Q: The target is Peptidase M15A C-terminal domain-containing protein.

Target sequence: MNNISQHITYREAIKSNTALRLNIDNSPSEYDMSNMRTLANKVFEPLRQWVGGPIKINSMFRCKELNSAIGGSSRSQHCEGRAMDIDDVFGHKTNAEMFNYIRENLDFDQMIWEFGDDKNPDWVHVSYKNERDNRNKCLKAYKRDGKTHYMQI

Starting antibody Fv: VH: QVQLVQSGAEVKKPGASVKVSCKASGYTFTKYYISWVRQAPGQGLEWMGWIRPLSGRTSYNQKLQGRVTMTTDTSTSTAYMELRSLRSDDTAVYYCARKKRPRSPIFDYWGQGTLVTVSS VL: DIVMTQSPDSLAVSLGERATINCKSSQSLILIFFFLNYLTWYQQKPGQPPKLLIYWASKRASGVPDRFSGSGSGTDFTLTISSLQAEDVAVYYCQSRLSDVITFGQGTKLEIK

Here is the predicted structure of the unmutated complex.
Amino acid sequence: MNNISQHITYREAIKSNTALRLNIDNSPSEYDMSNMRTLANKVFEPLRQWVGGPIKINSMFRCKELNSAIGGSSRSQHCEGRAMDIDDVFGHKTNAEMFNYIRENLDFDQMIWEFGDDKNPDWVHVSYKNERDNRNKCLKAYKRDGKTHYMQI
Amino acid sequence: QVQLVQSGAEVKKPGASVKVSCKASGYTFTKYYISWVRQAPGQGLEWMGWIRPLSGRTSYNQKLQGRVTMTTDTSTSTAYMELRSLRSDDTAVYYCARKKRPRSPIFDYWGQGTLVTVSS
Amino acid sequence: DIVMTQSPDSLAVSLGERATINCKSSQSLILIFFFLNYLTWYQQKPGQPPKLLIYWASKRASGVPDRFSGSGSGTDFTLTISSLQAEDVAVYYCQSRLSDVITFGQGTKLEIK
């Protein structure tokens, strides 16, 4: 198995219902695979250990065609395997708890509190570059007049 | 046993520059940000900025922008703060402090302070 | 930027009595930081650097006696010393941040009555 990490399979990392529906080949390069393994080992696996159970991965790798089809930014870190979207679907910890754990305990490039309300985001987006270039930057995404806005938190 | 040891007191004339050092020990220097905070005599604490030793990335208090430069030397685990174009109201004790986490506003260890006196 | 305002500017309290220091932020910390009240208290004894006392509004730093407690949420925060000791004579500062900018309250001087 060409798994990303102990708890992230290759299939899980590239899975997209949109890619299936639109016949998009969502295959990562060796460069993308290396970035995903770094993100997984530096952020996901320490988080998973603290959570004590499975964490849903809504999205990890997105090739440029897939990213465009879902309206993602042309500069999305998902397109290099540097970002993942995680969700508390399995209920071991909330998205807010995971966000706060990463913010207080782990190194990362950018992390986004994605929508939701003031108590819990709808999901958590987190990226990793490398020890030197990581910004440890936190944002909240919210809607105003139908448009997505960000504020630094 | 975390320690931040700063350089000694300095007396400067207006218009000069000062460079204060802060040597860290007892932890992995590159894993924590260093912030600089000053305190004028009889006054409160004023944040000057922070630096990330690993990357050299900085953020400065806007009121001091253009006059302050923060650097590090990771081989000696030492942070530096240079304040240029000194004025008499820059007379203060200058502290370095370790940030507990990048986004948490928590300074868990402080240096002993360095008195900088700017006199005509 | 966020403004941190402390009250009173100074107070004198008898040994063994309760001391209360207030801090008010110009913006709600719950609305900015979601769950964590990033409100920190420092103690600065005469001639010494500041020392971390309380973080996240209510969590005592390691080695801080349990007579020190923090409370509050949103905009209004309180530091309480339940039974004042002689060694508690100090200036106390609250602190928070907005974006990268760190802001301290003006300080509250605590003296023995």
């Amino acid at each position: 198995m060409n798994n990303i990490s102990q708890h992230i399979t290759y299939r899980e990392a590239i899975k997209s219902n949109t890619a299936l529906r639109l016949n998009i080949d969502n295959s990562p390069s060796e460069y993308d695979m290396s970035n995903m393994r770094t993100l997984a080992n530096k952020v996901f696996e320490p988080l998973r250990q603290w959570v004590g159970g499975p964490i849903k991965i809504n999205s990890m790798f997105r090739c440029k065609e897939l990213n465009s089809a879902i309206g993602g930014s042309s500069r999305s870190q998902h397109c290099e395997g540097r970002a993942m979207d995680i969700d508390d679907v399995f209920g071991h910890k909330t998205n807010a708890e995971m966000f706060n754990y990463i913010r207080e305990n782990l190194d990362f490039d950018q992390m986004i509190w994605e929508f939701g309300d003031d108590k819990n985001p709808d999901w958590v987006h987190v990226s990793y570059k490398n020890e030197r270039d990581n910004r440890n930057k936190c944002l909240k995404a919210y809607k105003r007049d139908g448009k997505t806005h960000y504020m630094q938190i | 046993q975390v320690q931040l040891v700063q350089s000694g007191a300095e007396v400067k004339k207006p218009g000069a520059s000062v460079k204060v050092s802060c040597k860290a020990s007892g932890y992995t220097f590159t894993k924590y940000y260093i912030s600089w905070v000053r305190q004028a005599p009889g006054q409160g604490l004023e944040w000057m900025g922070w630096i990330r030793p690993l990357s050299g990335r900085t953020s400065y208090n806007q009121k001091l922008q253009g006059r302050v430069t923060m650097t590090t030397d990771t081989s000696t685990s030492t942070a530096y703060m240079e304040l240029r174009s000194l004025r008499s109201d820059d007379t203060a004790v200058y502290y370095c402090a370790r940030k507990k986490r990048p986004r948490s506003p928590i300074f868990d260890y402080w240096g002993q302070g360095t008195l900088v006196t700017v006199s005509s | 930027d966020i403004v941190m305002t402390q009250s009173p500017d100074s107070l004198a309290v008898s040994l063994g009595e309760r001391a209360t220091i207030n801090c008010k932020s110009s913006q709600s910390l719950i609305l900015i930081f979601f769950f964590l009240n990033y409100l920190t208290w420092y103690q600065q004894k005469p001639g010494q650097p500041p020392k971390l006392l309380i973080y996240w509004a209510s969590k005592r730093a390691s080695g801080v006696p349990d007579r020190f407690s923090g409370s509050g949420s949103g905009t209004d925060f309180t530091l309480t010393i339940s039974s004042l000791q002689a060694e508690d004579v100090a200036v106390y500062y609250c602190q928070s941040r907005l974006s990268d900018v760190i802001t301290f309250g003006q300080g509250t001087k605590l003296e023995i009555k």

A: Every structure and outcome here is a computed prediction, with no laboratory measurement behind it.

Q: Numbering sequentially along the binder's heavy chain (HC) and light chain (LC), take LC S99->G. The serine hydrogen-bonds to target Q152. With only this change to the starting design, our template, would binding stay the same?

A: No, it is predicted to decrease. The design has no reliable pose, so its contacts are unknown. Glycine lacks the hydroxyl and may also loosen CDR-L3.

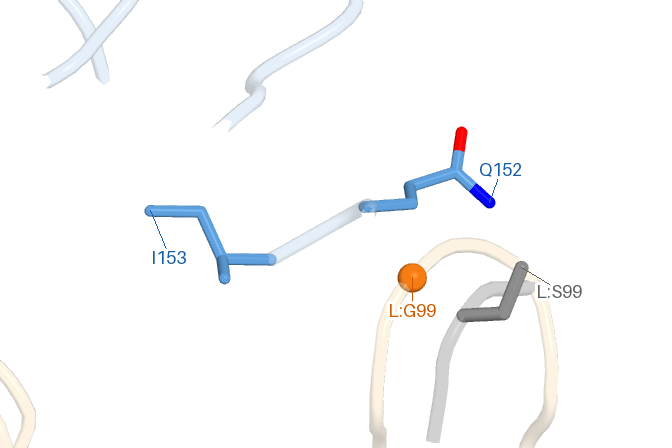
LC S99->G near target Q152 and I153, with the old side chain gray, the new residue orange and the target blue. Each close-up shows one of several predicted models, with close polar atoms joined by dashes; the text follows the consensus of the predictions, so the two can differ.

Q: LC Y38 lies against target R103 and hydrogen-bonds to it and to target E104. Does LC Y38->Q gain or lose affinity?

A: It loses a great deal of predicted affinity, and its placement is uncertain. Glutamine can form hydrogen bonds, but probably lacks the reach and flat surface that tyrosine offers this target helix.

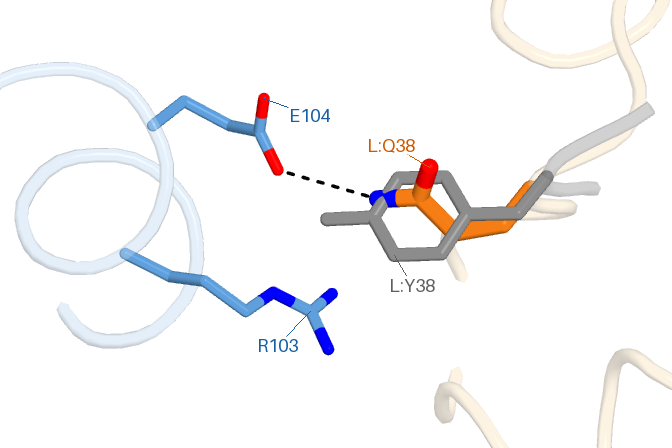
LC Y38->Q beside target R103 and E104.

Q: LC I32 grazes target I153, LC L36 rests on target N100 and E104, and LC L98 has no lasting contact. Does LC I32->E + LC L36->K + LC L98->V undermine what the template does well?

A: Yes, modelled binding is far weaker, with no dependable pose. The new charges in CDR-L1 may be poorly accommodated, but no single substitution can be blamed.

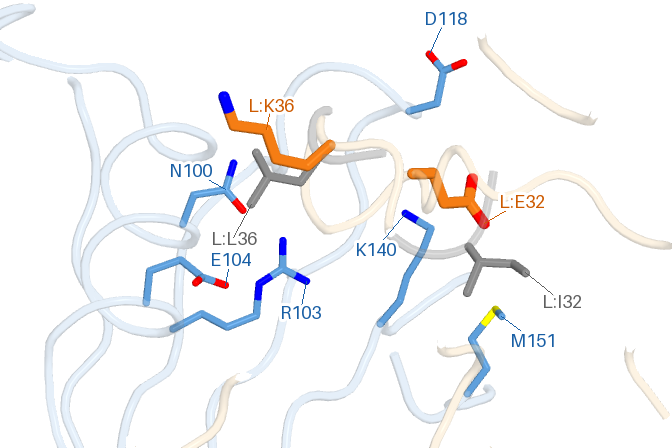
LC I32->E + LC L36->K laid onto the template's pose, with target residues including N100, R103 and E104.

Q: HC R57 hydrogen-bonds to the backbone of target N134 and leans on target R135. If HC R57->N were the only difference, would binding remain the same?

A: Yes, it is expected to stay about the same, and the template is kept. The asparagine makes no persistent contact, which suggests that the arginine's contacts add little here.

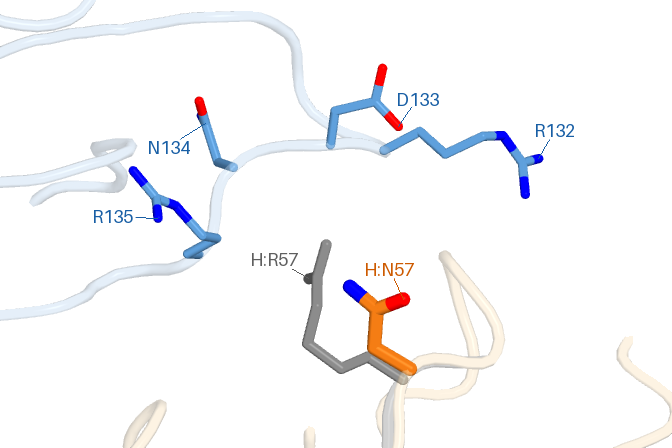
HC R57->N by target R132, D133, N134 and R135.

Q: HC L54 sits against target E131 and R132, and its backbone hydrogen-bonds to the latter. Tell me whether HC L54->H gains or loses affinity.

A: It loses heavily in the prediction, and no trustworthy pose emerges. An aliphatic side chain may fit against the carbon stems of these charged residues better than a rigid, polar ring does.

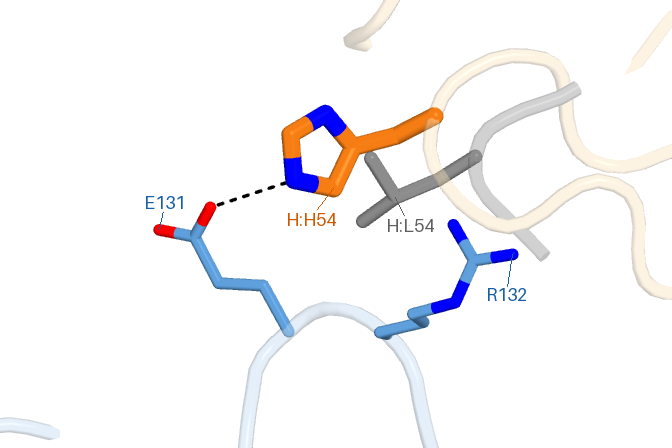
HC L54->H next to target E131 and R132.

Q: Consider HC R57->S + HC R101->L + HC S104->T. HC R57 meets target N134 and R135. HC R101 hydrogen-bonds to the backbone of target E104 and L106 and touches target N105, while HC S104 hydrogen-bonds to target E104. Does this undercut the template?

A: Yes, predicted binding falls sharply, and the binder cannot be placed with confidence. Leucine's side chain cannot donate hydrogen bonds to the backbone where the target helix ends. That is a plausible cause, though this design does not isolate it.

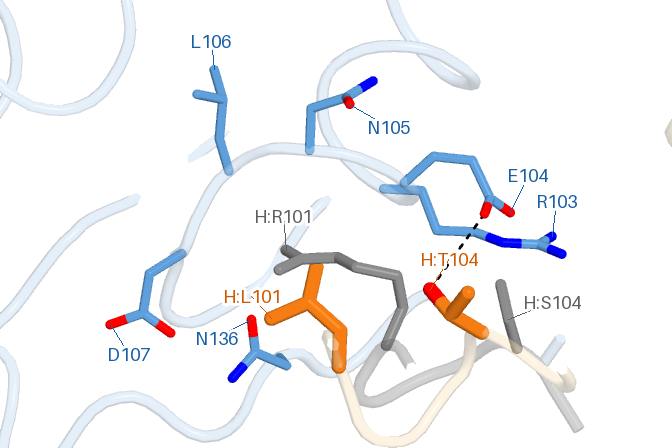
HC R101->L + HC S104->T with target R103 through D107 and N136.

Q: LC R97 sits close to target R103, another positive charge. With LC R97->T alone, would binding be unchanged?

A: No, it is predicted to drop steeply, with no reliable pose. Removing a repulsion should help, so the contacts do not explain this result.

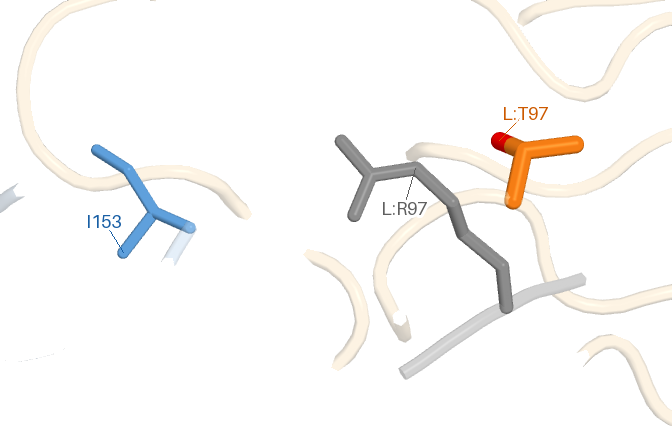
LC R97->T overlaid on the template's pose, near target I153.

Q: HC S55 just brushes target R132, LC Y38 hydrogen-bonds to target R103 and E104, and LC R97 lies near target R103. Does HC S55->N + LC Y38->T + LC R97->S gain or lose affinity?

A: Computed affinity is much lower, and the new contacts are uncertain. Both LC positions also suffer when changed alone to other residues, so either could account for the loss.

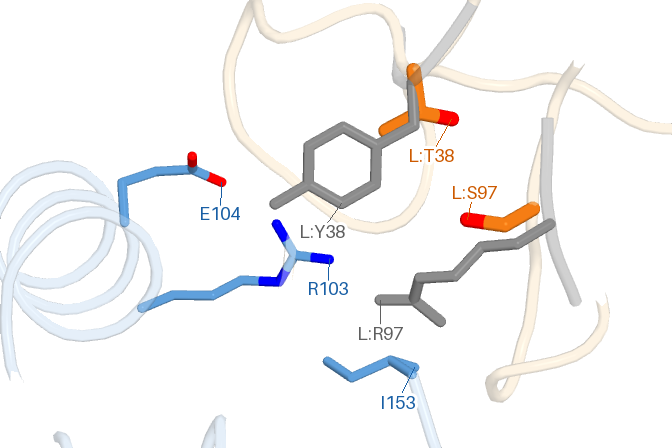
LC Y38->T + LC R97->S with target R103, E104 and I153.

Q: HC S55 and LC I32 only skim target R132 and I153, respectively, while LC L36 rests on target N100 and E104. Does HC S55->Y + LC I32->L + LC L36->F undermine the template?

A: Yes, binding is expected to be far weaker, and no clear pose is found. The aromatic rings may crowd the interface, but the substitutions' effects cannot be separated.

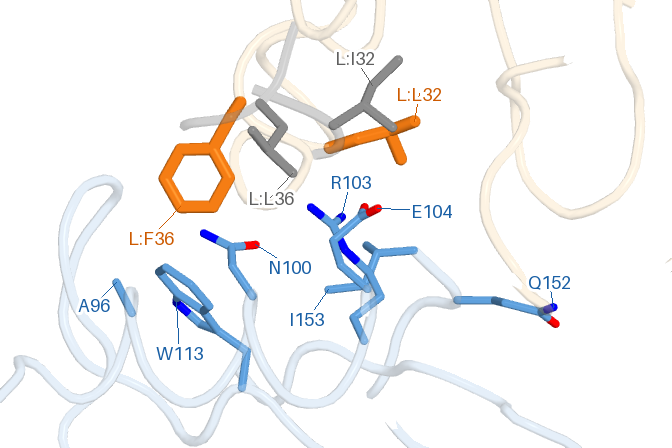
LC L36->F + LC I32->L among target residues including N100, E104, W113 and I153.

Q: Back to LC R97, the positive neighbor of target R103. If LC R97->I were the only change, would binding hold steady?

A: No, modelled binding decreases greatly, again without a dependable pose. Polar and hydrophobic replacements both fare badly, so arginine may support the loop's shape or make an interaction that the starting pose misses. The starting design is still the template.

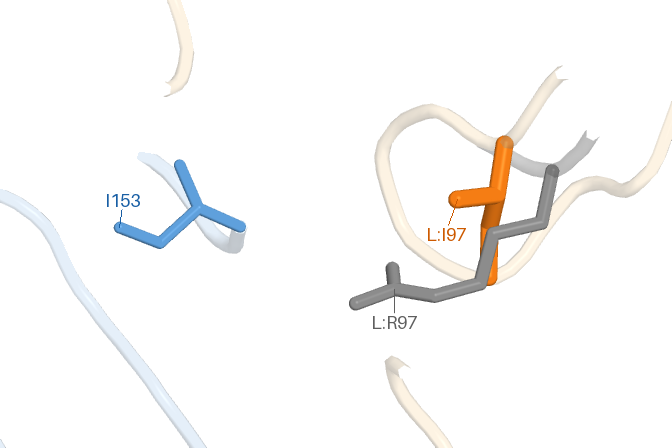
LC R97->I near target I153.

Q: LC F34 nestles against target W113 and I153. Tell me whether LC F34->M gains or loses affinity.

A: It gains predicted affinity and becomes the template. Methionine keeps those contacts and adds target K140, perhaps because a flexible chain fits this patch better than a ring.

Elsewhere, HC R52 loses its salt bridge to target D107 but hydrogen-bonds to the backbone of target R132. HC R101 gains a hydrogen bond to the backbone of target R103, and HC R103 gains one to target Q152.

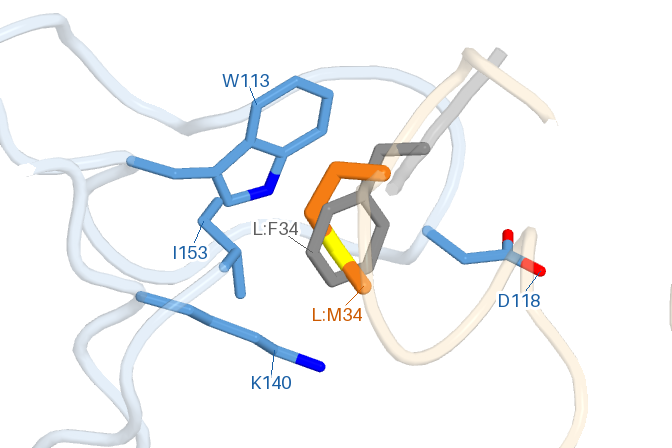
LC F34->M with target W113, D118, K140 and I153.

Q: In this template, HC L54 lies against target E131 and R132, HC R103 hydrogen-bonds to target Q152 and the backbone of target R135, and LC F35 touches target N100. Does HC L54->I + HC R103->N + LC F35->Q undermine what it does well?

A: No, it builds on it with a large predicted gain, and all three substitutions enter the template. HC I54 keeps leucine's contacts. HC N103 rests against target R103 and hydrogen-bonds to the backbone of target N136. LC Q35 hydrogen-bonds to the backbone of target D118 and lies along target K119. Hydrogen bonds also appear from HC S104 to target E104 and from LC D100 to target Q152.

Removing a positive charge near target R103 may help, as may giving the charged target loop at D118 a polar partner, but the credit belongs to the set.

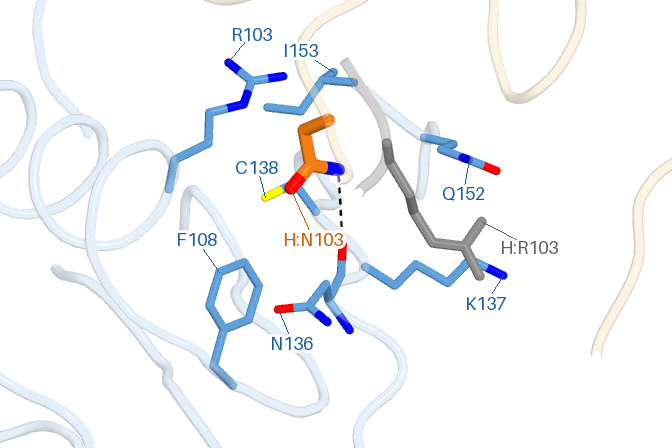
HC R103->N amid target residues including R103, N136 and Q152.

Q: LC L36 now leans on target N100. If LC L36->S were the only difference, would binding remain the same?

A: No, it is predicted to increase, and this design becomes the template. Serine hydrogen-bonds to target N100 and R103. LC Y38 also gains a hydrogen bond to target N100, and HC S55 settles against target R132. A small hydroxyl side chain probably suits this polar helix face better than a bulky one.

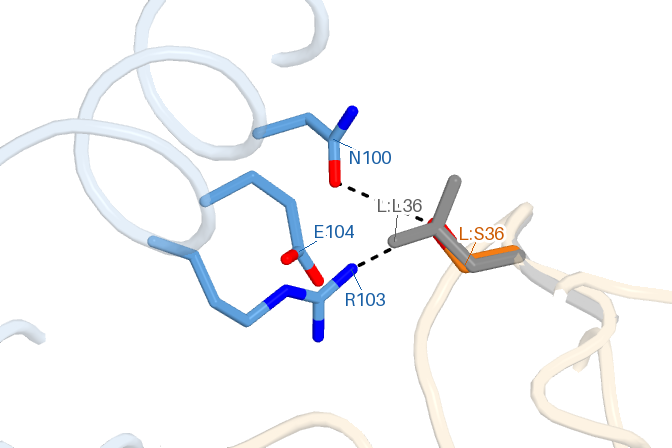
LC L36->S beside target N100, R103 and E104.

Q: LC Y38 now hydrogen-bonds to target N100, R103 and E104, and presses against the latter two. In this setting, does LC Y38->Q gain or lose affinity?

A: It loses predicted affinity, so tyrosine stays. Glutamine scarcely reaches target R103 and E104. The backbone of LC M34 gains a hydrogen bond to target N100, but LC S36 loses its own to that residue. HC S104 loses its bond to target E104, and HC S55 comes away from target R132. The ring seems to help seat the wider interface.

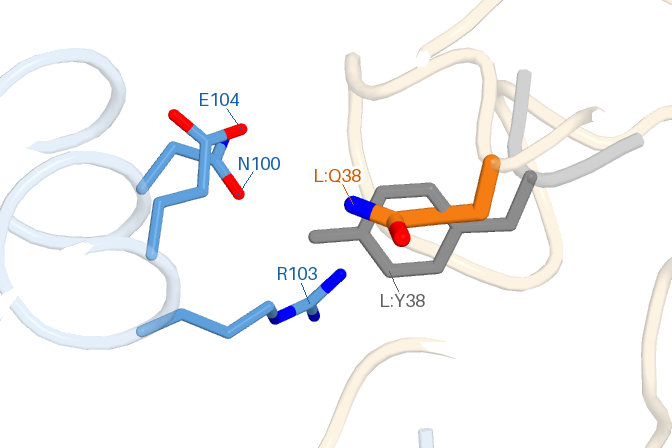
LC Y38->Q with target N100, R103 and E104.

Q: HC I54 contacts target E131 and R132, HC S55 touches target R132, and HC N103 meets target R103 and the backbone of target N136. Does HC I54->L + HC S55->N + HC N103->G undercut the template?

A: Yes, computed binding is far weaker, and the template stands. HC L54 keeps the same contacts and HC N55 hydrogen-bonds to the backbone of target R132, but HC G103 makes no lasting contact. HC R52 loses its bond to the backbone of target R132, and HC R57 lets go of target R135. Losing HC N103 may remove an anchor, though the shift in CDR-H2 could matter too.

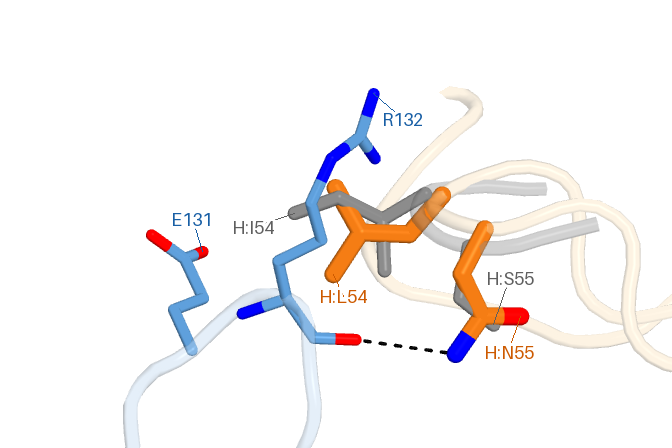
HC I54->L + HC S55->N next to target E131 and R132.

Q: Which design is best overall?

A: The one carrying HC L54->I + HC R103->N + LC F34->M + LC F35->Q + LC L36->S. It is predicted to bind far better than the start, with a confidently modelled interface.

Its sequence: VH: QVQLVQSGAEVKKPGASVKVSCKASGYTFTKYYISWVRQAPGQGLEWMGWIRPISGRTSYNQKLQGRVTMTTDTSTSTAYMELRSLRSDDTAVYYCARKKRPNSPIFDYWGQGTLVTVSS VL: DIVMTQSPDSLAVSLGERATINCKSSQSLILIFMQSNYLTWYQQKPGQPPKLLIYWASKRASGVPDRFSGSGSGTDFTLTISSLQAEDVAVYYCQSRLSDVITFGQGTKLEIK

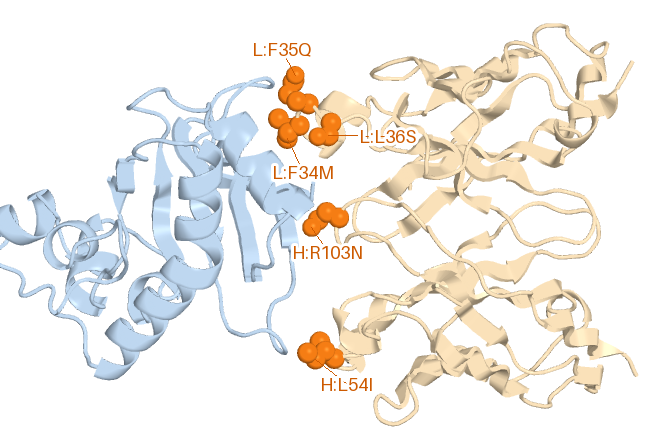
The final complex, with the target pale blue, the binder pale orange and side chains that differ from the start as orange spheres.

Q: What does this target want from a binder?

A: The predictions favor hydrogen-bonding partners for the target helix bearing N100, R103 and E104, with the clearest support for tyrosine at LC 38 and a small serine at LC 36. HC R101 and HC S104 engage the same region. Against target W113 and I153, they prefer flexible, hydrophobic methionine at LC 34.

Around these, they favor an aliphatic residue at HC 54 against target E131 and R132, serine at LC 99 for target Q152, and arginine at LC 97, which finally hydrogen-bonds to the backbone of target I153. Neutral amides at HC 103 and LC 35 reach the target backbone, though their benefit is seen only in combination. HC 57 appears more tolerant.

They disfavor shortening LC Y38, replacing LC R97, histidine at HC 54 and glycine at LC 99. Less certainly, since these come from combined substitutions, they argue against bulk or positive charge at LC 36, leucine at HC 101 and glycine at HC 103.